User: The target is a bacterial cysteine-rich CPCC domain-containing protein.

Target sequence: MPLHQCPCCDYFSLPTRGEYDICNVCFWEDNGIDVDEPDEYSGPNHMTLREGRQNFLQVGACHPNSVKHVMHVDDRLWLRYRGRTLKT

Starting nanobody, numbered sequentially along the chain: QVQLQESGGGLVQAGGSLRLSCKASGITVSDYYMTWYRQAPGKERELVALISRHLKIRTVDSVKGRFTISRDNVQNTVYLEMNNLKPEDTAVYYCNAELTGTDEDYWGQGTQVTVSS

In silico complex, binder last:
């Protein structure tokens, strides 16, 4: 089954979108918010997508407390990645 | 006061089965990410299985098909059903409850699982 792009880390890691699946790469719980709604609050993650994406860039997980859950860097090499930029 | 209490560990022969329980008080398990971790002597603690608030499950590859995490909201308890146990599964198993994006991170004291050959 094709993987879908995680809104937080941009790796193609989700089995579908908007079904509360947890990204194996960054631990983001996907309630359907995407890069077109970067400032909407995500209840499951207790932050906005903009905050989650910044955290991923800084520490490799959607939140510092989630670093223990994230995929090892070597395992990420098997996943497709396409970086995206949020608009201001 | 939050308490997570594991039970169901013990000594079992290879190929056998155990069911671990994590009974929670002071929190409602359906509001939390509930995770089983294990730690063998001399090794780092590792995630075994996680169940999300929305019943999404993550399982480490080494136990896929053998271990099943589940949640009973009425009894406020999380389970780990362990089948086809191997000596490599010998470890202390810990229950963890957390909410992403918060400081809430609770641990049980652990239950020993020993699998003999």
């Amino acid at each position: 089954m094709p993987l879908h792009q995680c809104p937080c880390c941009d790796y193609f890691s989700l089995p579908t979108r908007g079904e509360y699946d947890i990204c194996n790469v960054c631990f983001w719980e996907d309630n359907g918010i995407d890069v077109d709604e970067p400032d909407e609050y995500s209840g499951p993650n207790h932050m906005t997508l903009r905050e989650g994406r910044q955290n991923f860039l800084q520490v490799g997980a959607c939140h510092p407390n989630s670093v223990k859950h994230v995929m090892h860097v070597d395992d990420r090499l098997w996943l497709r990645y396409r970086g995206r930029t949020l608009k201001t | 006061q939050v308490q997570l209490q594991e039970s169901g560990g013990g000594l079992v022969q290879a190929g056998g089965s155990l069911r671990l329980s994590c009974k929670a008080s002071g929190i409602t398990v359906s509001d939390y990410y509930m995770t089983w971790y294990r730690q063998a002597p001399g090794k780092e603690r590792e995630l075994v299985a996680l169940i999300s608030r929305h019943l999404k499950i993550r399982t480490v590859d080494s136990v896929k098909g053998r271990f099943t995490i589940s949640r009973d909201n009425v009894q406020n308890t999380v389970y780990l059903e362990m089948n086809n146990l191997k000596p490599e599964d010998t470890a202390v198993y810990y229950c963890n409850a957390e909410l992403t994006g918060t400081d809430e991170d609770y641990w049980g004291q652990g239950t020993q699982v020993t699998v003999s050959s």

All structures and outcomes here are computed predictions, and none has been confirmed by experiment.

What does His54→Arg in the binder's CDR2 do?

Expert: Predicted binding is unchanged. His54 packs on the target's Tyr20 and hydrogen bonds to its Glu29, and arginine keeps only the packing. Elsewhere, the binder's Thr35 and Tyr37 gain contacts around target Lys68 and His69, which may offset the loss. The starting design remains the running best.

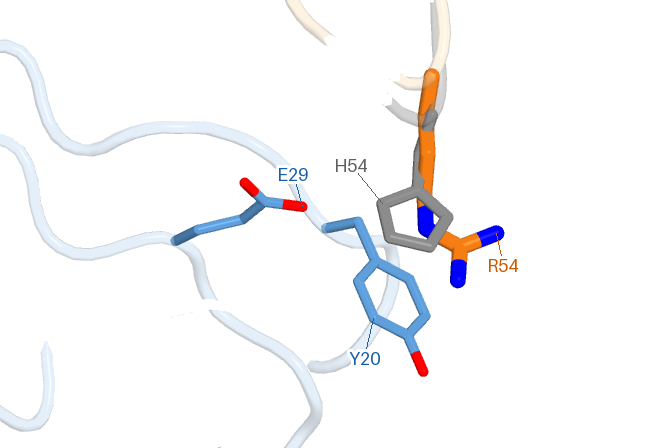
His54→Arg beside Tyr20 and Glu29, with the old side chain in gray, the new one in orange and target residues in blue. In every panel, a dashed line is a polar contact in that particular model; the discussion ignores those that don't recur across predictions.

User: And Thr100→Ser, in CDR3?

Expert: This variant ranks about level with the start and is not kept. Both residues hydrogen bond to the target's His46 through their backbone, so threonine's extra methyl group appears to matter little here.

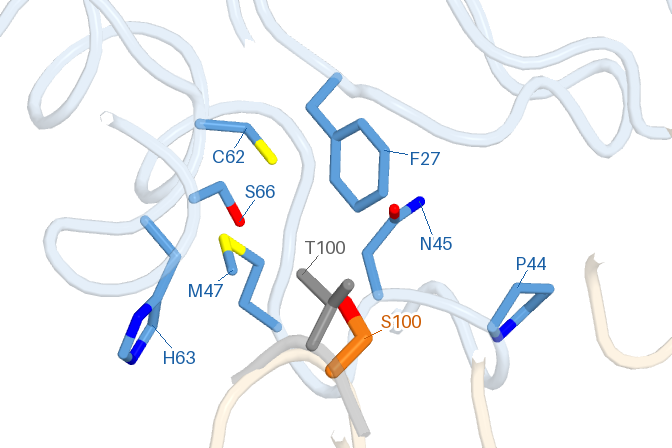
Thr100→Ser with nearby target residues, including Phe27, Pro44 and Asn45.

User: What about Asp103→Ser in the same loop?

Expert: It leaves predicted binding where it was, so Asp103 stays. Either side chain only grazes the target's Asn65, which suggests that the negative charge contributes little. New packing between binder Tyr33 and target Glu29 brings no net gain.

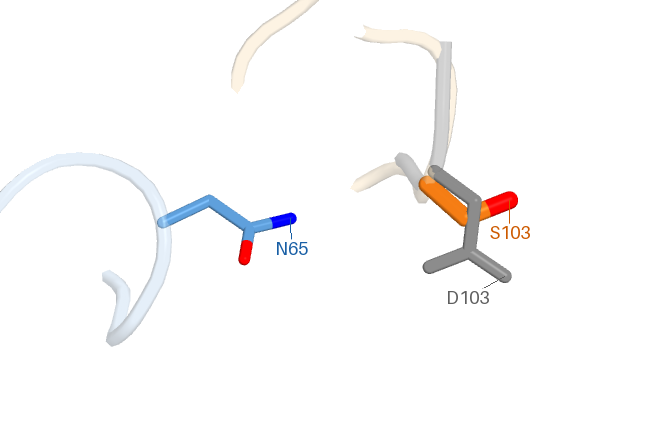
Asp103→Ser near the target's Asn65.

User: How does Ser52→Arg fare in CDR2?

Expert: It ranks lower than the start. Ser52 sits in light contact with Ile22 and Glu29, both on target strands. Arginine could in principle pair with that glutamate, but the variant has no reliable predicted pose. The space may be too small for a long side chain.

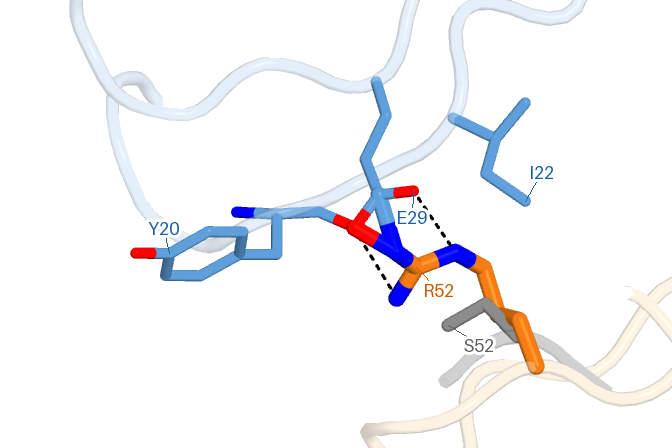
Ser52→Arg with the target's Tyr20, Ile22 and Glu29.

User: What happens with His54→Gly/Lys56→Arg, both in CDR2?

Expert: The pair is predicted to bind worse, and its placement on the target becomes uncertain. Glycine removes the side chain that meets the target's Tyr20 and Glu29. Arginine keeps the positive charge of Lys56, which forms a salt bridge with target Asp21, but changes its shape. This variant alone cannot separate the two effects.

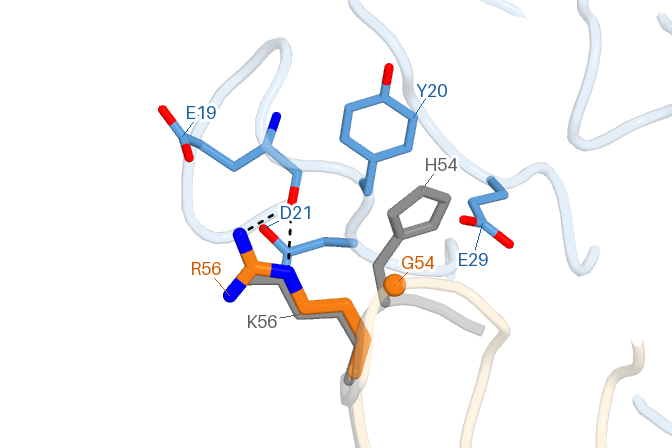
His54→Gly/Lys56→Arg with the target's Glu19, Tyr20, Asp21 and Glu29.

User: And Lys56→Gly by itself?

Expert: Predicted binding is reduced, with no dependable pose. Besides pairing with the target's Asp21, Lys56 hydrogen bonds to the backbone of Glu19 and packs along Tyr20 and Asp21. Glycine has neither the reach nor the charge for this, so a long, positive side chain seems to matter.

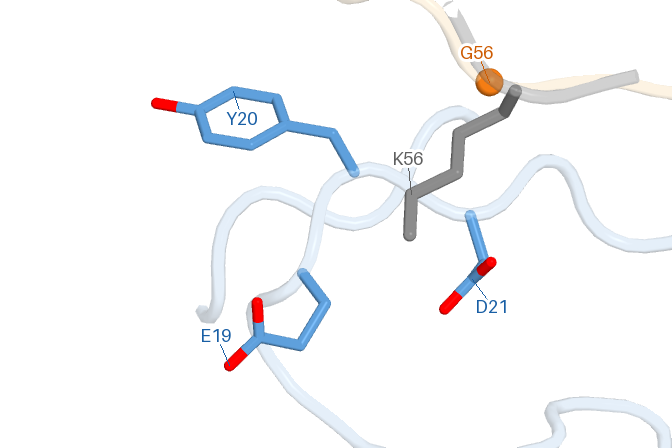
Lys56→Gly beside the target's Glu19, Tyr20 and Asp21.

User: What does His54→Phe do?

Expert: It scores below the start, which is still the running best, and the complex is not confidently modelled. Phenylalanine offers a ring for the target's Tyr20 but cannot hydrogen bond to Glu29. Arginine also lost that bond and was tolerated, so the likelier problem is a wholly nonpolar group beside an acidic residue.

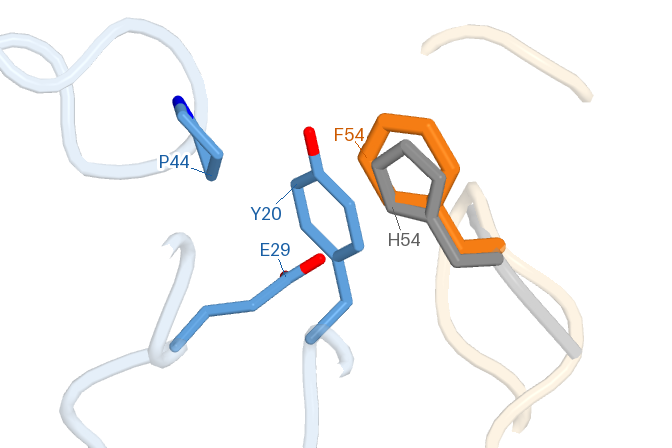
His54→Phe with the target's Tyr20, Glu29 and Pro44.

User: What about Glu104→Asp, in CDR3?

Expert: This variant ranks far higher and becomes the running best. Neither residue makes a lasting contact with the target. Elsewhere, binder Thr100 gains packing on target Asn45, while the Tyr37 hydrogen bond to target His69 and the Asp105 salt bridge to target Lys68 disappear. These contacts do not explain so large a gain, though the shorter side chain may change how CDR3 settles.

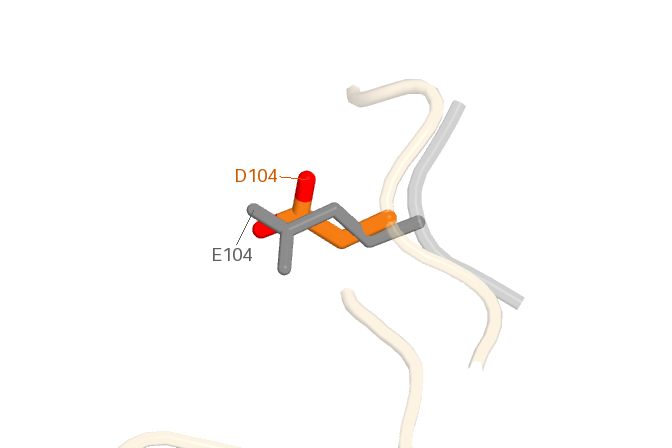
Glu104→Asp, with no target residue near enough to be drawn.

User: With Asp104 in place, how does Ser52→Asp do?

Expert: It is predicted to bind far more weakly than the running best, and no trustworthy pose emerges. Where serine lightly touches the target's Ile22 and Glu29, aspartate would put a negative charge beside a hydrophobic residue and another acid. Repulsion may add to the crowding suspected with arginine.

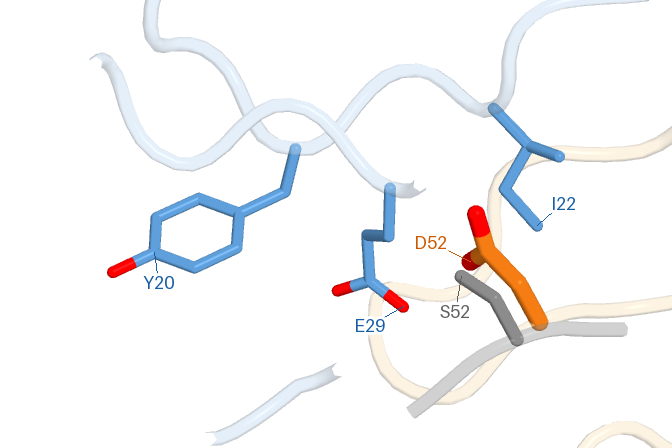
Ser52→Asp with the target's Tyr20, Ile22 and Glu29.

User: And His54→Arg/Leu55→Gly?

Expert: Predicted binding is greatly reduced, and the pose is unresolved. His54 meets the target's Tyr20 and Glu29, while its CDR2 neighbor Leu55 has no stable target contact. Arg54 alone was neutral, so suspicion falls on glycine loosening the loop, although that earlier comparison was made before Asp104 was adopted.

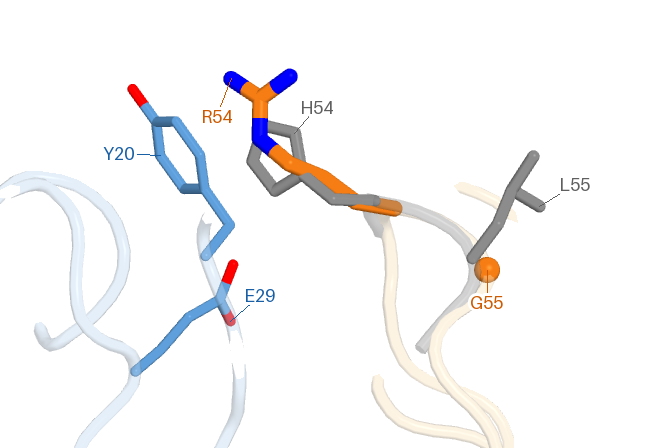
His54→Arg/Leu55→Gly near the target's Tyr20 and Glu29.

User: What does Leu50→Ile do, at the start of CDR2?

Expert: It scores far below the running best. Leu50 packs on Phe27, an aromatic residue on a target strand, and with isoleucine the binder cannot be placed reliably. Isoleucine is similarly hydrophobic but branches closer to the backbone, so this spot probably depends on shape as well as hydrophobicity.

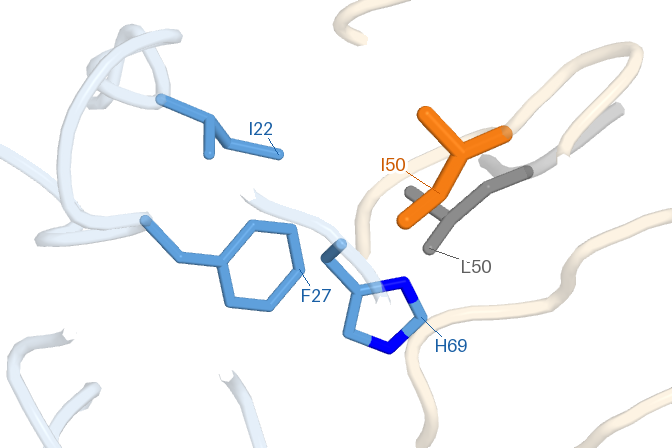
Leu50→Ile with the target's Ile22, Phe27 and His69.

User: How about Glu98→Phe, in CDR3?

Expert: The variant ranks lower. Glu98 forms a salt bridge with Lys68 and a hydrogen bond with His69, both in a helical part of the target. Phenylalanine trades these for packing on target Phe27 and His69. Binder Tyr37 also gains contact with His69, and the Leu99 backbone bonds to target Asn65, but the additions apparently fail to replace the polar pairing.

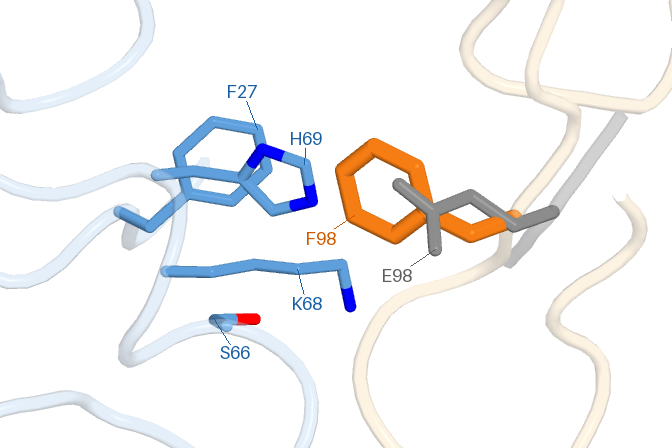
Glu98→Phe with the target's Phe27, Ser66, Lys68 and His69.

User: What happens with Arg53→Tyr/Arg58→Asn in CDR2?

Expert: Together they are predicted to bind far worse, with no clear pose. In the running best, Arg53 packs on the target's Pro44, while Arg58 lies on Phe27 and hydrogen bonds to the backbone of Cys23 and His69. Asparagine is probably too short to span those sites, but the tyrosine could also be responsible.

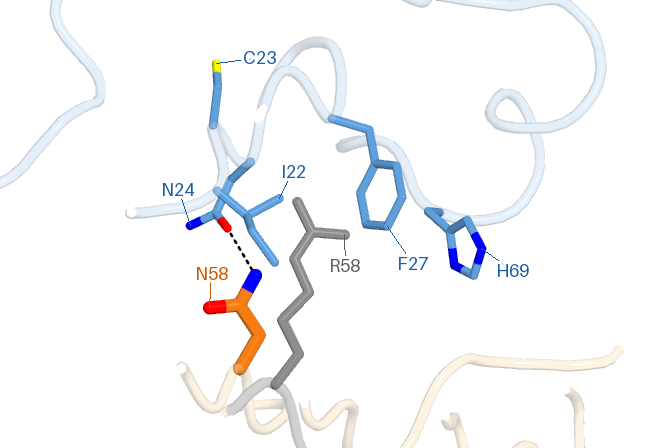
Arg58→Asn with the target's Ile22, Cys23, Asn24, Phe27 and His69.

User: And Thr102→Met, in CDR3?

Expert: Predicted binding is greatly improved, and this is the new running best. Like threonine, methionine packs on the target's His46 and hydrogen bonds to Asn65 through its backbone. The backbone of binder Leu99 now bonds to Asn65 too. The longer, flexible side chain may fit the histidine ring better and help seat the loop.

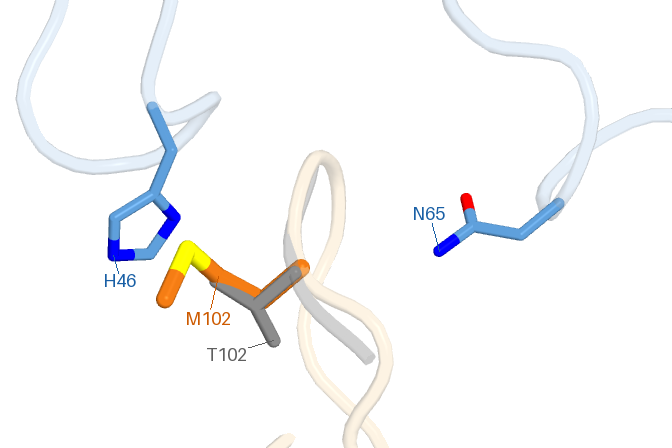
Thr102→Met beside the target's His46 and Asn65.

User: What does Tyr33→Ala/Arg53→Lys do to that design?

Expert: It ranks far lower. Tyr33, in CDR1, packs on the target's Ile22 and Phe27 and hydrogen bonds to Glu29, whereas alanine merely brushes the first two. Lys53 packs on target Pro44, which Arg53 only skims in this design.

The binder's Tyr37 and Ser52 gain contacts, but Lys56 loses its packing on target Tyr20 and Leu99 its bond to Asn65. Losing the tyrosine is the likelier cause, though neither substitution is tested alone.

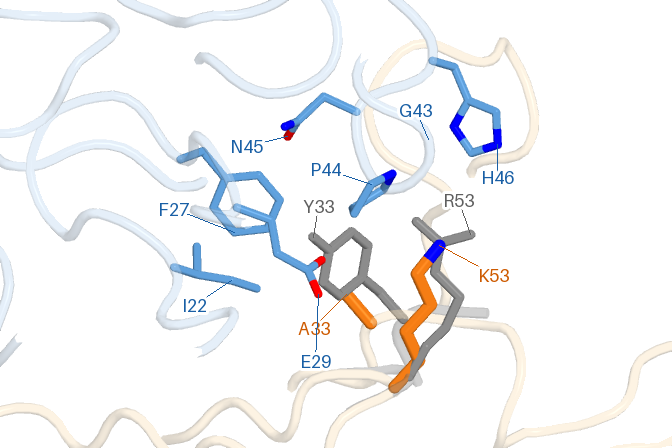
Tyr33→Ala/Arg53→Lys with target residues including Ile22, Phe27, Glu29 and Pro44.

User: How does Arg53→Pro/Leu99→Gln fare?

Expert: It scores above the running best and replaces it, so both substitutions carry forward. Arg53 lightly touches the target's Gly43, Pro44 and His46, while proline just reaches Glu29. In CDR3, Gln99 keeps leucine's packing on His46 and backbone bond to Asn65. Binder Lys56 gains packing on target Ile22. Proline may stiffen CDR2, and glutamine may suit the polar surroundings, but the credit cannot be divided.

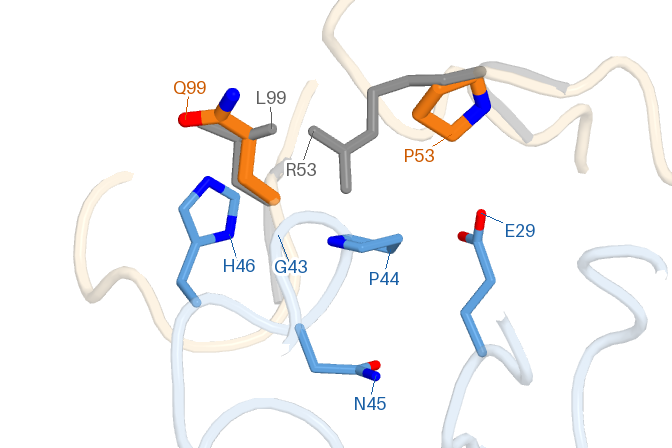
Arg53→Pro/Leu99→Gln with target residues including Glu29, Pro44 and His46.

User: What about Lys56→Arg on its own?

Expert: Predicted binding is essentially unchanged, and lysine stays. Arginine keeps the salt bridge to the target's Asp21, the bond to the Glu19 backbone and the packing on Asp21 and Ile22, giving up only Tyr20. Either long, positive residue seems to serve. This hints that Gly54 was the trouble in the earlier His54→Gly/Lys56→Arg variant, though the background differs.

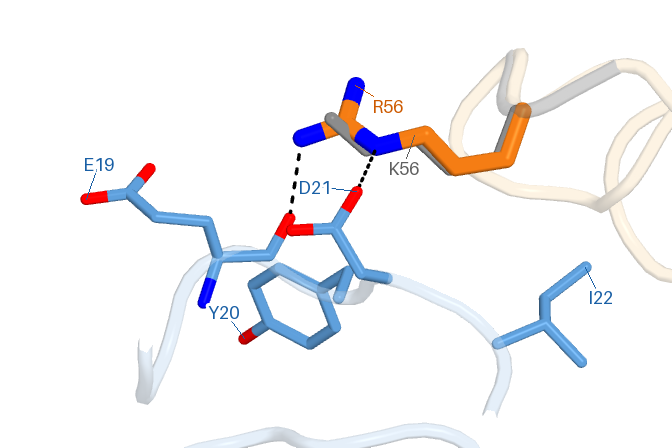
Lys56→Arg with the target's Glu19, Tyr20, Asp21 and Ile22.

User: And Gln99→Thr?

Expert: This variant is predicted to bind more weakly. Threonine hardly reaches the target's His46, and the backbone bond to Asn65 is lost. Leucine and glutamine both pack on His46, so the position appears to need their extra length, or to suit branching next to the backbone poorly.

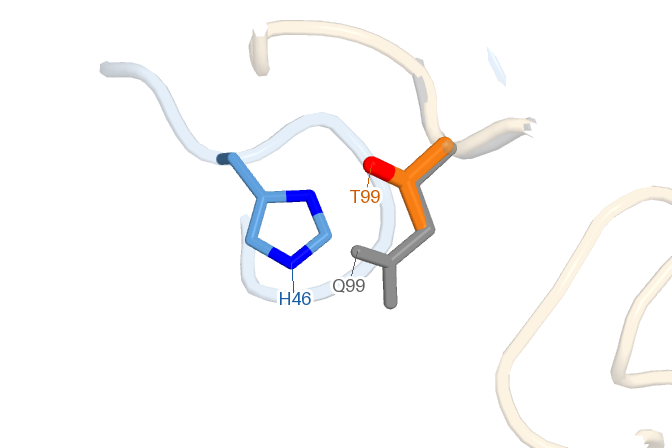
Gln99→Thr beside the target's His46.

User: What does Ser52→Asn do?

Expert: It ranks lower than the running best. Where serine makes only glancing contact, asparagine packs on the target's Ile22 and hydrogen bonds to Glu29 and the Tyr20 backbone. Binder Lys56, however, loses its packing on Ile22. Arginine and aspartate also ranked lower here, so a larger residue may disturb its neighbors even when it adds contacts of its own.

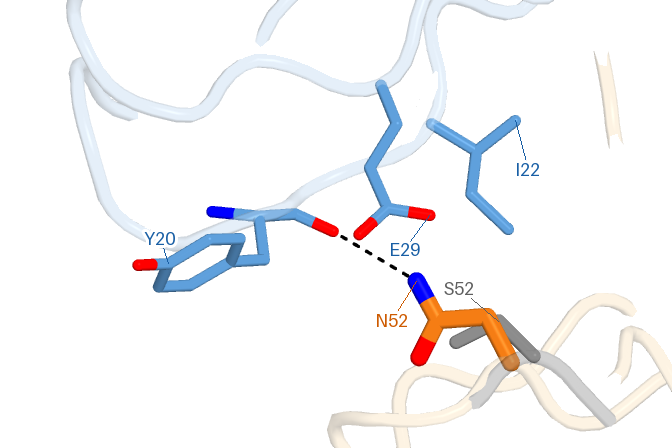
Ser52→Asn with the target's Tyr20, Ile22 and Glu29.

User: Which design comes out best overall?

Expert: The one carrying Arg53→Pro/Leu99→Gln/Thr102→Met/Glu104→Asp. It ranks far higher than the start, and its interface is confidently predicted.

Final sequence: QVQLQESGGGLVQAGGSLRLSCKASGITVSDYYMTWYRQAPGKERELVALISPHLKIRTVDSVKGRFTISRDNVQNTVYLEMNNLKPEDTAVYYCNAEQTGMDDDYWGQGTQVTVSS

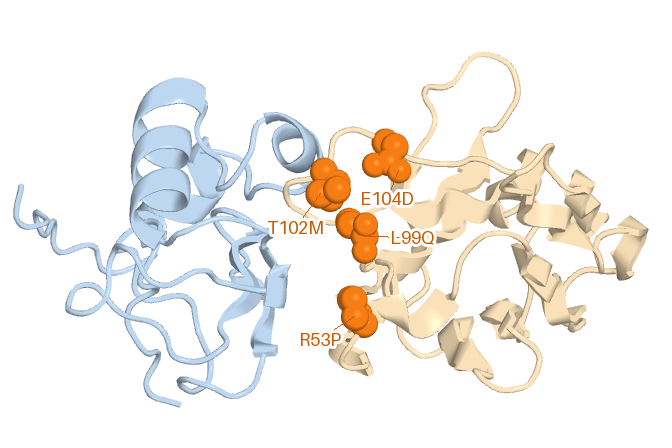
The whole final complex, with the target in pale blue, the binder in pale orange and side chains that differ from the start as orange spheres.

User: What does this target want from a binder?

Expert: Against the target's strands, the predictions favor keeping most of the starting CDR1 and CDR2 chemistry. Binder Tyr33 and Leu50 cover the hydrophobic patch of Ile22 and Phe27, with the tyrosine hydroxyl reaching Glu29. Position 54 suits a polar residue that can pack on target Tyr20, such as histidine or arginine, and position 56 needs a long, positive side chain for target Asp21. Binder Arg58 links the target backbone at Cys23 and His69, although it is never changed alone.

In CDR3, they favor glutamate at 98 for the target's Lys68 and His69, and side chains long enough to lie against His46, namely glutamine at 99 and methionine at 102. Backbone hydrogen bonds from 99, 100 and 102 hold this loop to target Asn65 and His46. Aspartate is favored over glutamate at 104 despite making no steady contact, and proline at 53 is supported only together with Gln99.

The predictions argue against enlarging Ser52, especially with an acid, and against isoleucine at 50, threonine at 99, phenylalanine at 54 or 98, and glycine at 54, 55 or 56, though only Gly56 is tested alone. They favor preserving the charge pairs and close fit at these positions over simply adding contacts.